Substitutions in a nanobody against a DUF5615 domain-containing protein

The target, a DUF5615 domain-containing protein: MKFLVDENTGIKVSHFLSEQGYDSVSATEKFLGFTDKVILKKAEQEKRIVITNDKDFGDLIFYHGLNSRGVVLLRLVDESVQNKIKIIKILLEKHQDKIKGNFVVVSENNIRVRKL

The starting nanobody, numbered sequentially along its chain: EVQLVESGGGLVRAGGSLRLSCAASLRSSDLRINGSGWFRQDPGKEREFVAAIQWIEGITSYPDSVKGRFTISKDNARNAVYLQMNNLKPEDTAVYYCAVSVYNPRSGTYRLYWGQGTQVTVSS

A model of the two together, with the target as the first chain:
């Protein structure tokens, strides 16, 4: 499973995924300065799941009709890097089968899945 | 293998202007700058994106909090990037960091390098 971690989510989250053996790229490192629309298109071209805390990705997909093979939207009260990593760990350990082909909204206490 | 030298920070009154500079030294001739940007950080918070510029095409990007007030530019010959900050507000007070994305064609990878940071203080 391949990932693109959005700029607002952070470089350290992408590096964590790489340390766990996933093919992960950081939008900050590879696509510094690109818009969310361009990033979503690049993620689809490279067959990557987008990890983001920016709800505007939902608008790009559901309102504007852009293609994606999967999005994980983090809606966390605690936006620290440590908490993001903790939540992503739990998601990948317990719900990895729900990610591909879906728009997944994850909070500290809940996961919501919407088919793309 | 990449060194960044930042300058131009300091103390300024609200409504004033500052210009930050960042020069990159690439130790290998086959390294390529992919893009550059500025980030800022308040104590106890994570770094916040401020401005970016793509190295070849010159396309720029800004968050709403600085759009219209800050301008990023570059000098390809000097491997330098600049941030012009106008109409400064007390909430712009932070340590500002230059970042340069460098492509290594031998490995096919991108790496982000950071400057040491320069303090910008905006007094009311």
């Amino acid at each position: 499973m391949k990932f693109l971690v959005d700029e607002n989510t952070g470089i350290k989250v992408s590096h964590f995924l790489s340390e766990q053996g996933y093919d992960s790229v950081s939008a900050t490192e590879k696509f510094l300065g690109f818009t969310d629309k361009v990033i979503l298109k690049k993620a689809e071209q490279e067959k990557r799941i987008v990890i983001t805390n920016d709800k505007d990705f939902g608008d790009l997909i559901f309102y504007h009709g852009l293609n994606s093979r999967g999005v994980v939207l983090l809606r966390l009260v605690d936006e620290s890097v440590q908490n993001k990593i903790k939540i992503i760990k739990i998601l990948l350990e317990k719900h990895q089968d729900k990610i591909k082909g879906n728009f997944v909204v994850v909070s500290e206490n809940n996961i919501r899945v919407r088919k793309l | 293998e990449v060194q960044l030298v930042e300058s131009g920070g300091g103390l300024v009154r609200a409504g004033g202007s500052l210009r930050l500079s960042c020069a990159a030294s690439l130790r290998s001739s086959d390294l390529r700058i992919n893009g550059s940007g500025w980030f800022r950080q308040d104590p106890g918070k994570e770094r916040e994106f401020v401005a970016a510029i793509q190295w070849i095409e010159g396309i720029t990007s800004y968050p709403d909090s600085v759009k219209g007030r800050f301008t990023i530019s570059k000098d390809n010959a000097r491997n330098a990037v600049y941030l012009q900050m106008n109409n400064l507000k007390p909430e712009d007070t932070a340590v500002y960091y230059c970042a340069v994305s460098v492509y290594n064609p031998r490995s096919g990878t991108y790496r982000l390098y950071w400057g040491q940071g320069t303090q910008v203080t905006v007094s009311s």

All structures and outcomes here are computed predictions, and none has been confirmed by experiment.

What does G35->D + Y110->E do to the starting nanobody? It brings a large predicted loss, so the start remains the baseline. The binder's Y110, in CDR3, rests against target E29 and K30, while G35 in CDR1 grazes target L32. The variant cannot be placed reliably, perhaps because it puts one acid beside E29 and another beside a leucine.

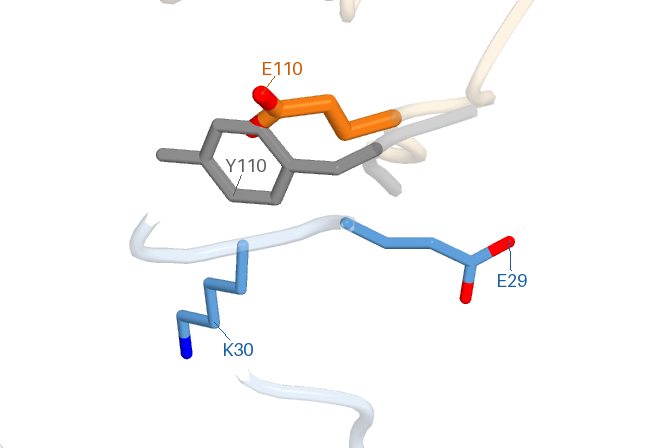
Y110->E is overlaid on the baseline pose near target E29 and K30, with the old side chain gray, the new one orange and the target blue. Here and below, any dashes link polar atoms that lie close in one sampled model; some don't hold up in repeat predictions, and the text doesn't count them.

How does S36->R + G37->A + S101->G + Y110->W fare? The predicted loss is large, and the baseline stays. The first two substitutions add bulk to CDR1 near target L32, and the third removes a CDR3 serine that hydrogen-bonds to the backbone of target E29. No dependable pose emerges, and no single substitution can be blamed.

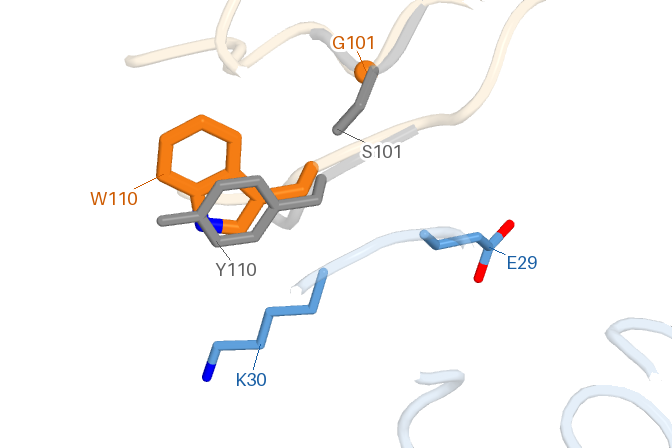
Y110->W + S101->G is overlaid on the baseline pose beside target E29 and K30.

What about G35->F alone? It gives a predicted loss and is dropped. A phenylalanine could in principle pack against target L32, which the glycine hardly reaches, but the variant's placement is uncertain. The ring may be too large for this part of CDR1.

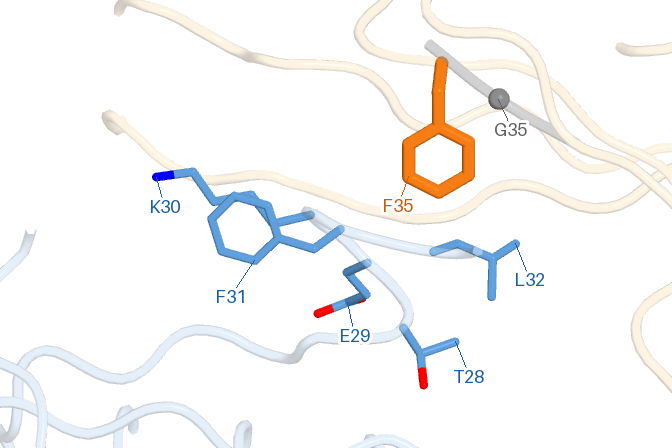
G35->F is shown with target residues T28 through L32.

What follows from N34->H + G35->D + S101->G + Y110->N? A large predicted loss rules it out. In the baseline, binder N34, S101 and Y110 all lie along target E29 and K30. Changing them together probably strips that patch of its partners, though there is no trustworthy pose to show it.

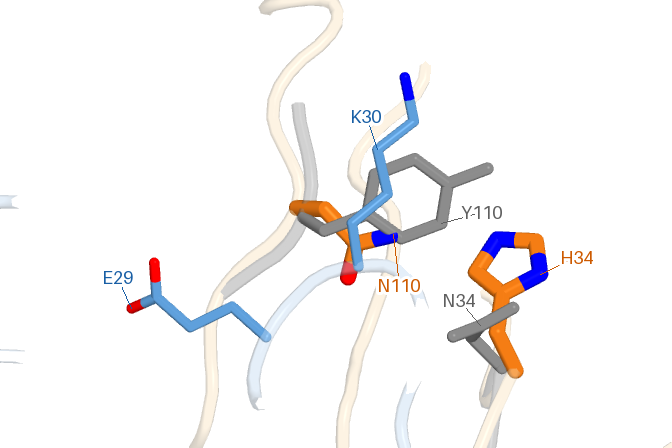
Y110->N + N34->H is laid onto the baseline pose by target E29 and K30.

What does Y110->H do by itself? It produces a predicted loss and is not kept. The variant has no clear placement, but this isolated change suggests that the smaller, more polar histidine ring cannot match tyrosine's packing against target E29 and K30.

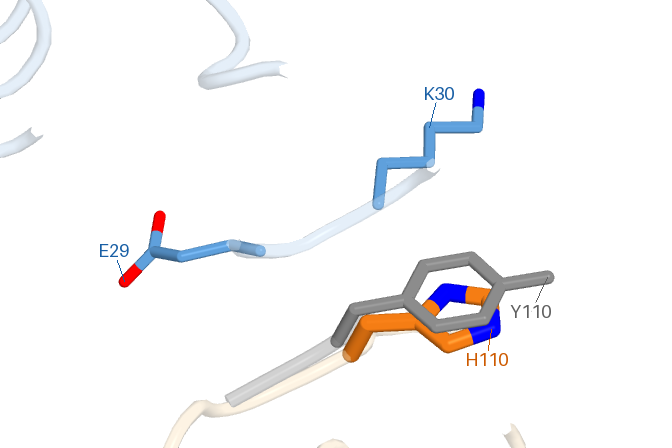
Y110->H is laid onto the baseline pose next to target E29 and K30.

How does A52->L in CDR2 compare? It is a predicted loss, so alanine stays. The binder's A52 already touches target L32 with just a methyl group. Leucine leaves the pose unresolved, plausibly because it crowds a close fit.

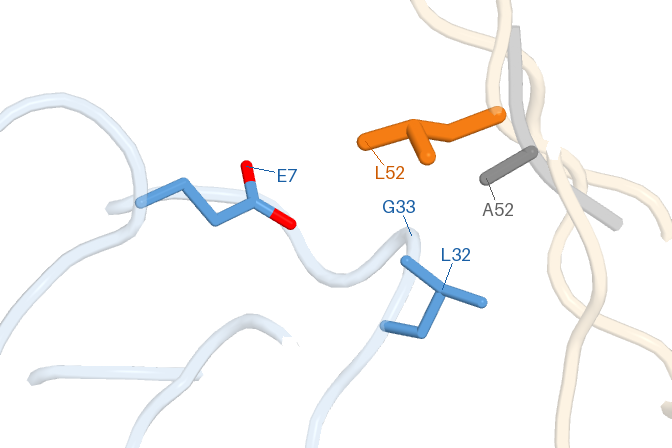
A52->L appears with target E7, L32 and G33.

What happens with Q54->M, also in CDR2? The predicted gain is large, and this variant becomes the baseline. Glutamine lies against target F34, whereas methionine reaches both F34 and K42. A flexible, nonpolar side chain likely suits the aromatic ring and the lysine's carbon chain better than an amide does. Nearby, binder E57 gains a salt bridge to target K42, and binder A52 and S61 shift their packing from target L32 and G33, respectively, to F34.

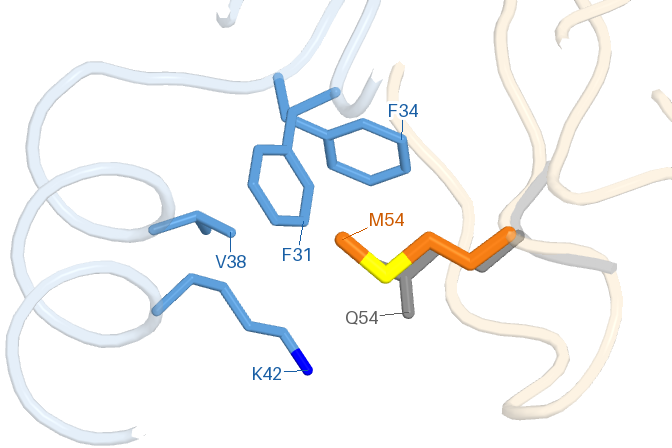
Q54->M is shown among target F31, F34, V38 and K42, with the old binder overlaid on the new pose.

Does S36->A make a difference? The prediction is essentially unchanged, and the baseline keeps its serine. Both side chains only brush target L32, so the hydroxyl seems to contribute little.

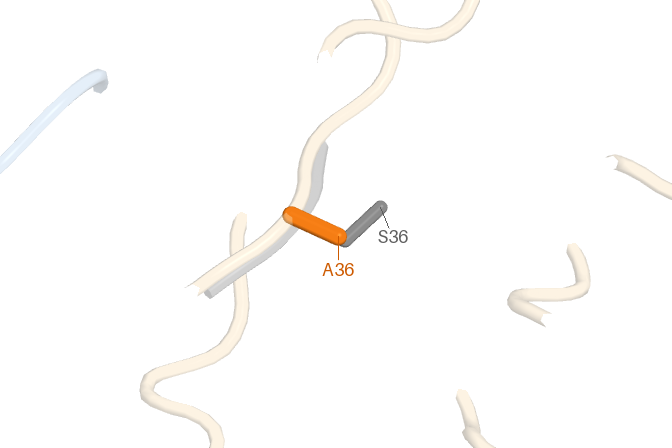
S36->A is shown with no target residue close enough to draw.

What comes of Y110->T + R111->E? The pair is rejected with a large predicted loss. The binder's Y110 now packs against target V25, E29 and K30 and hydrogen-bonds to K30, a span threonine is probably too short to cover. The second substitution turns a positive charge negative near target E29, which may add repulsion. The variant has no reliable pose in which to check either idea.

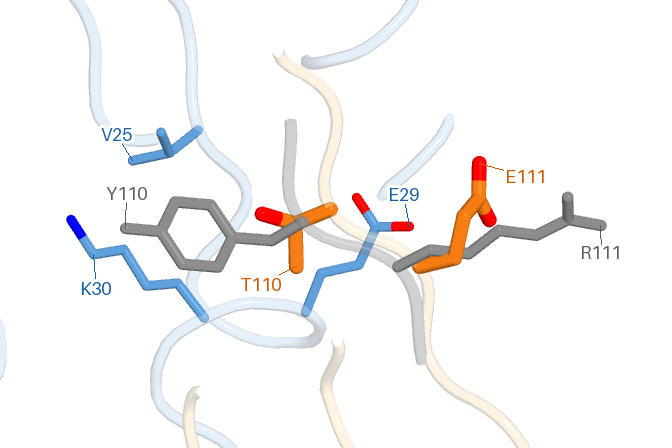
Y110->T + R111->E is overlaid on the baseline pose near target V25, E29 and K30.

And G37->I in CDR1? This is a predicted loss, and glycine is retained. Isoleucine makes firm contact with target L32, which glycine only skims, but binder L112 loses its own contact with that leucine. The added bulk appears to displace an existing partner.

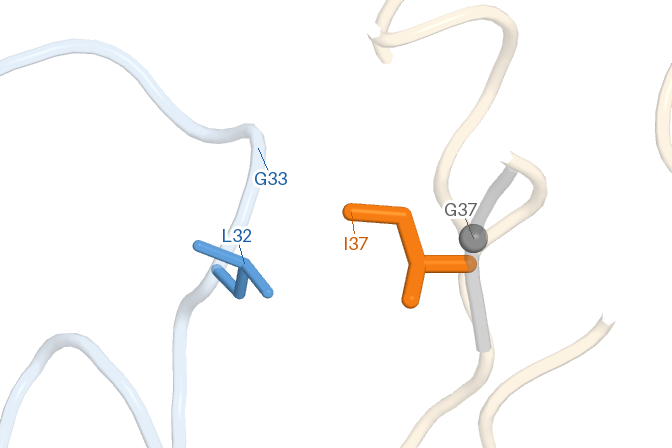
G37->I is drawn beside target L32 and G33.

What is the effect of Y110->N + L112->V in CDR3? A predicted loss leaves the baseline in place. Valine preserves the leucine's contacts with target E29 and L32, and binder W114 also reaches L32. Asparagine, however, keeps only target E29, giving up V25 and K30, and binder N34 loses its hydrogen bond to the K30 backbone. The missing tyrosine is the likelier cause, although the two substitutions are not separated.

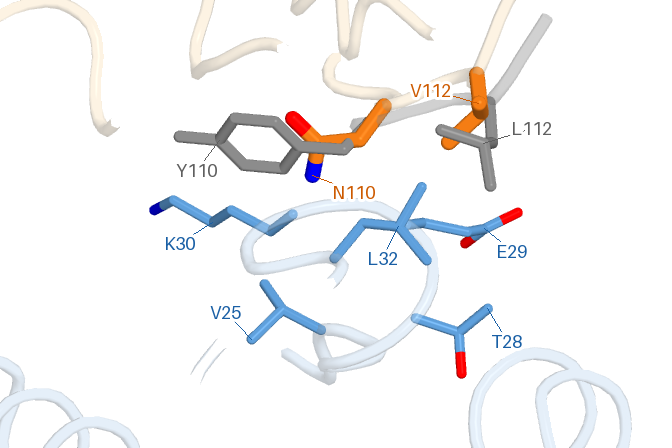
Y110->N + L112->V is shown with target V25, T28, E29, K30 and L32.

Where does I53->E + T60->D + Y110->H + R111->T lead? It leads to a large predicted loss and is discarded. Two acids enter CDR2 at the fringe of the nonpolar target F34, while CDR3 gives up its tyrosine and the positive charge near target E29. Any of these could matter, and the pose is too uncertain to tell.

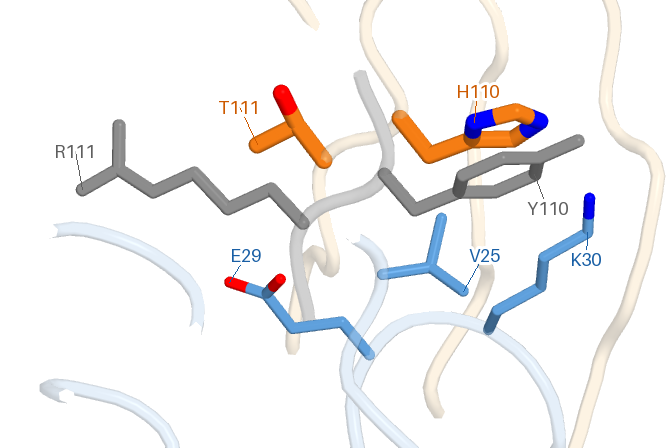
Y110->H + R111->T appears beside target V25, E29 and K30.

How does G35->A + S36->A + I59->L + P105->T turn out? It yields a predicted gain, and all four substitutions enter the baseline. Binder A35 now touches target L32, and L59 in CDR2 settles against target F34, which isoleucine scarcely met. Binder A52 recovers its contact with L32, although M54 leaves target K42 and S61 loses its hydrogen bond to the backbone of target G33. With binder A36 still marginal and T105 making no steady contact, the extra nonpolar packing is a reasonable explanation, but no one substitution can take the credit.

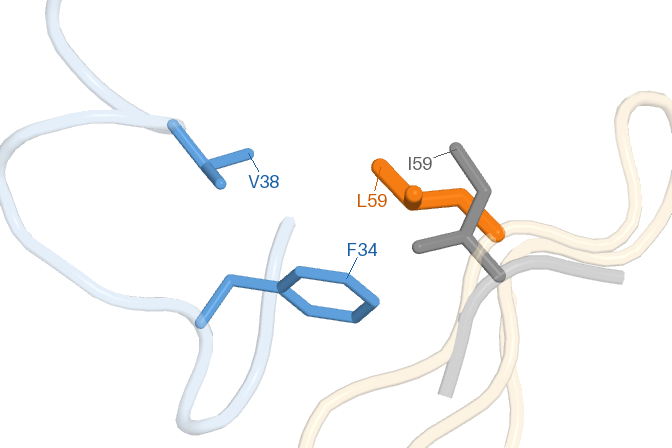
I59->L is drawn with target F34 and V38.

What does L59->W do at the same site? The result is a predicted loss, so leucine stays. Tryptophan still lies against target F34 and also reaches target K42. The contacts do not explain the loss, a reminder that touching more of the target need not help.

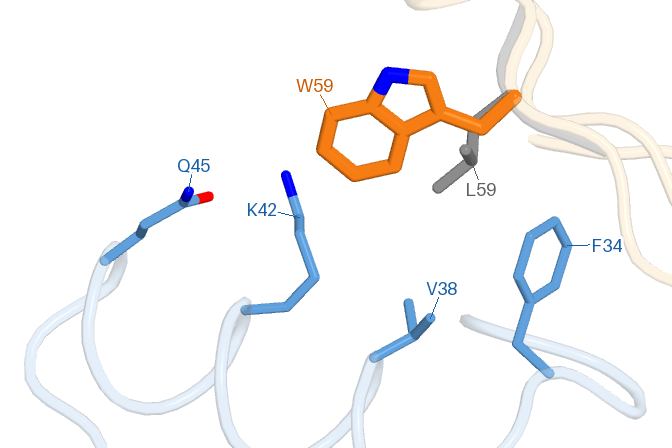
L59->W is shown near target F34, V38, K42 and Q45.

What about S61->G + V102->L? A predicted gain makes this pair part of the baseline. In CDR2, glycine gives up most of the serine's contact with target F34, and in CDR3 neither residue at 102 steadily touches the target. Binder A35 also loses its packing against target L32. These contacts do not account for the gain, which might instead reflect a change in loop shape.

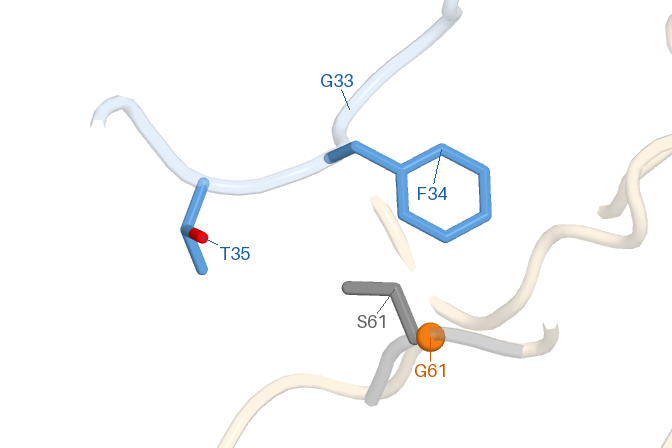
S61->G appears with target G33, F34 and T35.

How does G37->P + I53->R + G61->K + R111->M compare? It shows a large predicted loss and is set aside. Proline presses against target L32, and lysine against target F34 and T35, while binder positions 53 and 111 remain peripheral. Binder L59 and W114 pick up target V38 and L32, respectively, but A52 and L112 both lose L32. As with G37->I, filling the space at 37 may push better partners away.

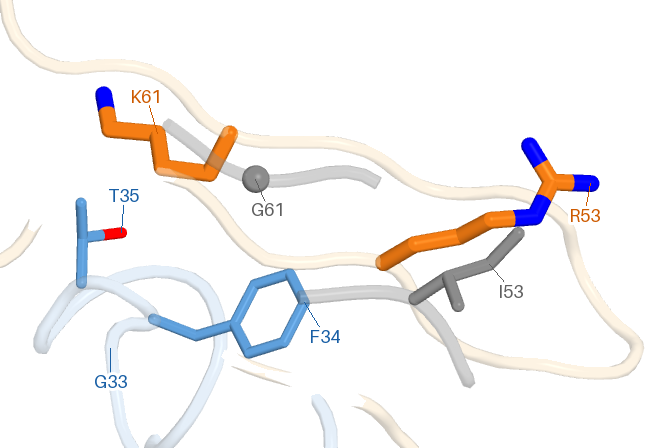
G61->K + I53->R is drawn beside target G33, F34 and T35.

What results from A52->F + L59->I + S101->Q + Y110->M? The predicted loss is large, and none of the four is kept. Phenylalanine may overfill the space that alanine occupies against target L32 and F34. The variant also replaces the leucine on F34 and the serine and tyrosine that hydrogen-bond to target E29 and K30. Without a credible pose, these remain possible causes only.

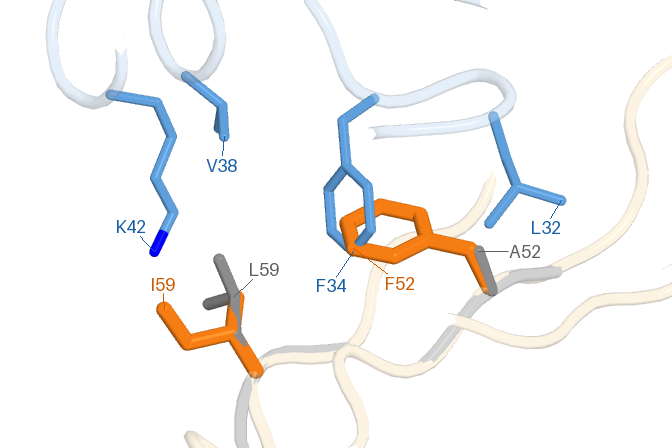
A52->F + L59->I is overlaid on the baseline pose among target L32, F34, V38 and K42.

What happens with A36->S + L59->I + S101->A + Y110->H? There is a large predicted loss, and the baseline holds. Alanine at 101 touches target K30 but lacks the hydrogen bond to the E29 backbone, and histidine keeps the packing against target V25 and K30 without the hydrogen bond to K30. Isoleucine draws back from target F34, while binder position 36 stays marginal. New packing by binder N34, A35 and M54 on target K30, L32 and K42, respectively, apparently cannot compensate.

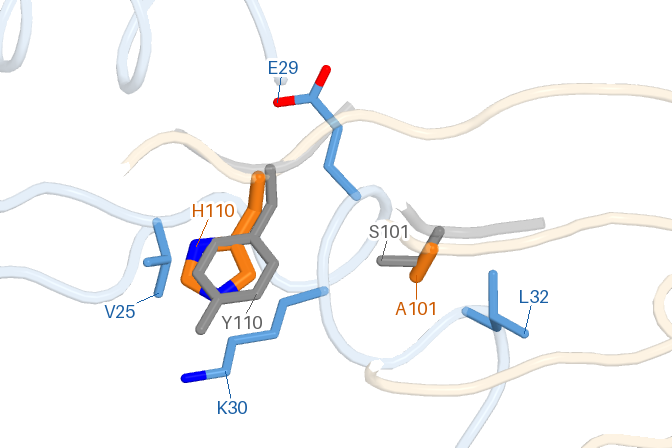
Y110->H + S101->A is shown with target V25, E29, K30 and L32.

The best design overall carries G35->A + S36->A + Q54->M + I59->L + S61->G + V102->L + P105->T. It shows a large predicted gain over the start, and its interface is modelled with confidence.

Its sequence is: EVQLVESGGGLVRAGGSLRLSCAASLRSSDLRINAAGWFRQDPGKEREFVAAIMWIEGLTGYPDSVKGRFTISKDNARNAVYLQMNNLKPEDTAVYYCAVSLYNTRSGTYRLYWGQGTQVTVSS

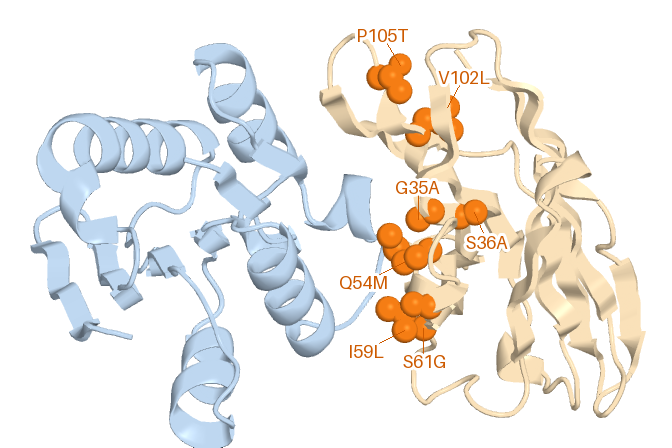
The whole final complex is shown with the target pale blue, the binder pale orange and the side chains that differ from the start as orange spheres.

The predictions favor a binder that covers target F31, L32, G33 and F34 with nonpolar side chains of well-matched size. Methionine at binder position 54, against F31 and F34, has the clearest support because it gives a large predicted gain alone. Around it sit a small alanine at 52, leucines at 59 and 112, and the framework residues F39 and F49, which meet target L32 and G33. Alanine at 35 and glycine at 61 are favored only as parts of combinations.

Polar contacts flank this patch. Binder Y110 lies against target V25 and K30 and hydrogen-bonds to K30, and every variant that replaces it shows a predicted loss. Binder S101 and N34 hydrogen-bond to the backbones of target E29 and K30, and binder E57 pairs with target K42, although none of these three is tested alone. The predictions favor keeping that tyrosine, the two short polar side chains and the acid. They disfavor bulk at binder positions 35, 37 and 52, tryptophan at 59 and, on the evidence of combined substitutions only, new acids close to target E29, L32 or F34.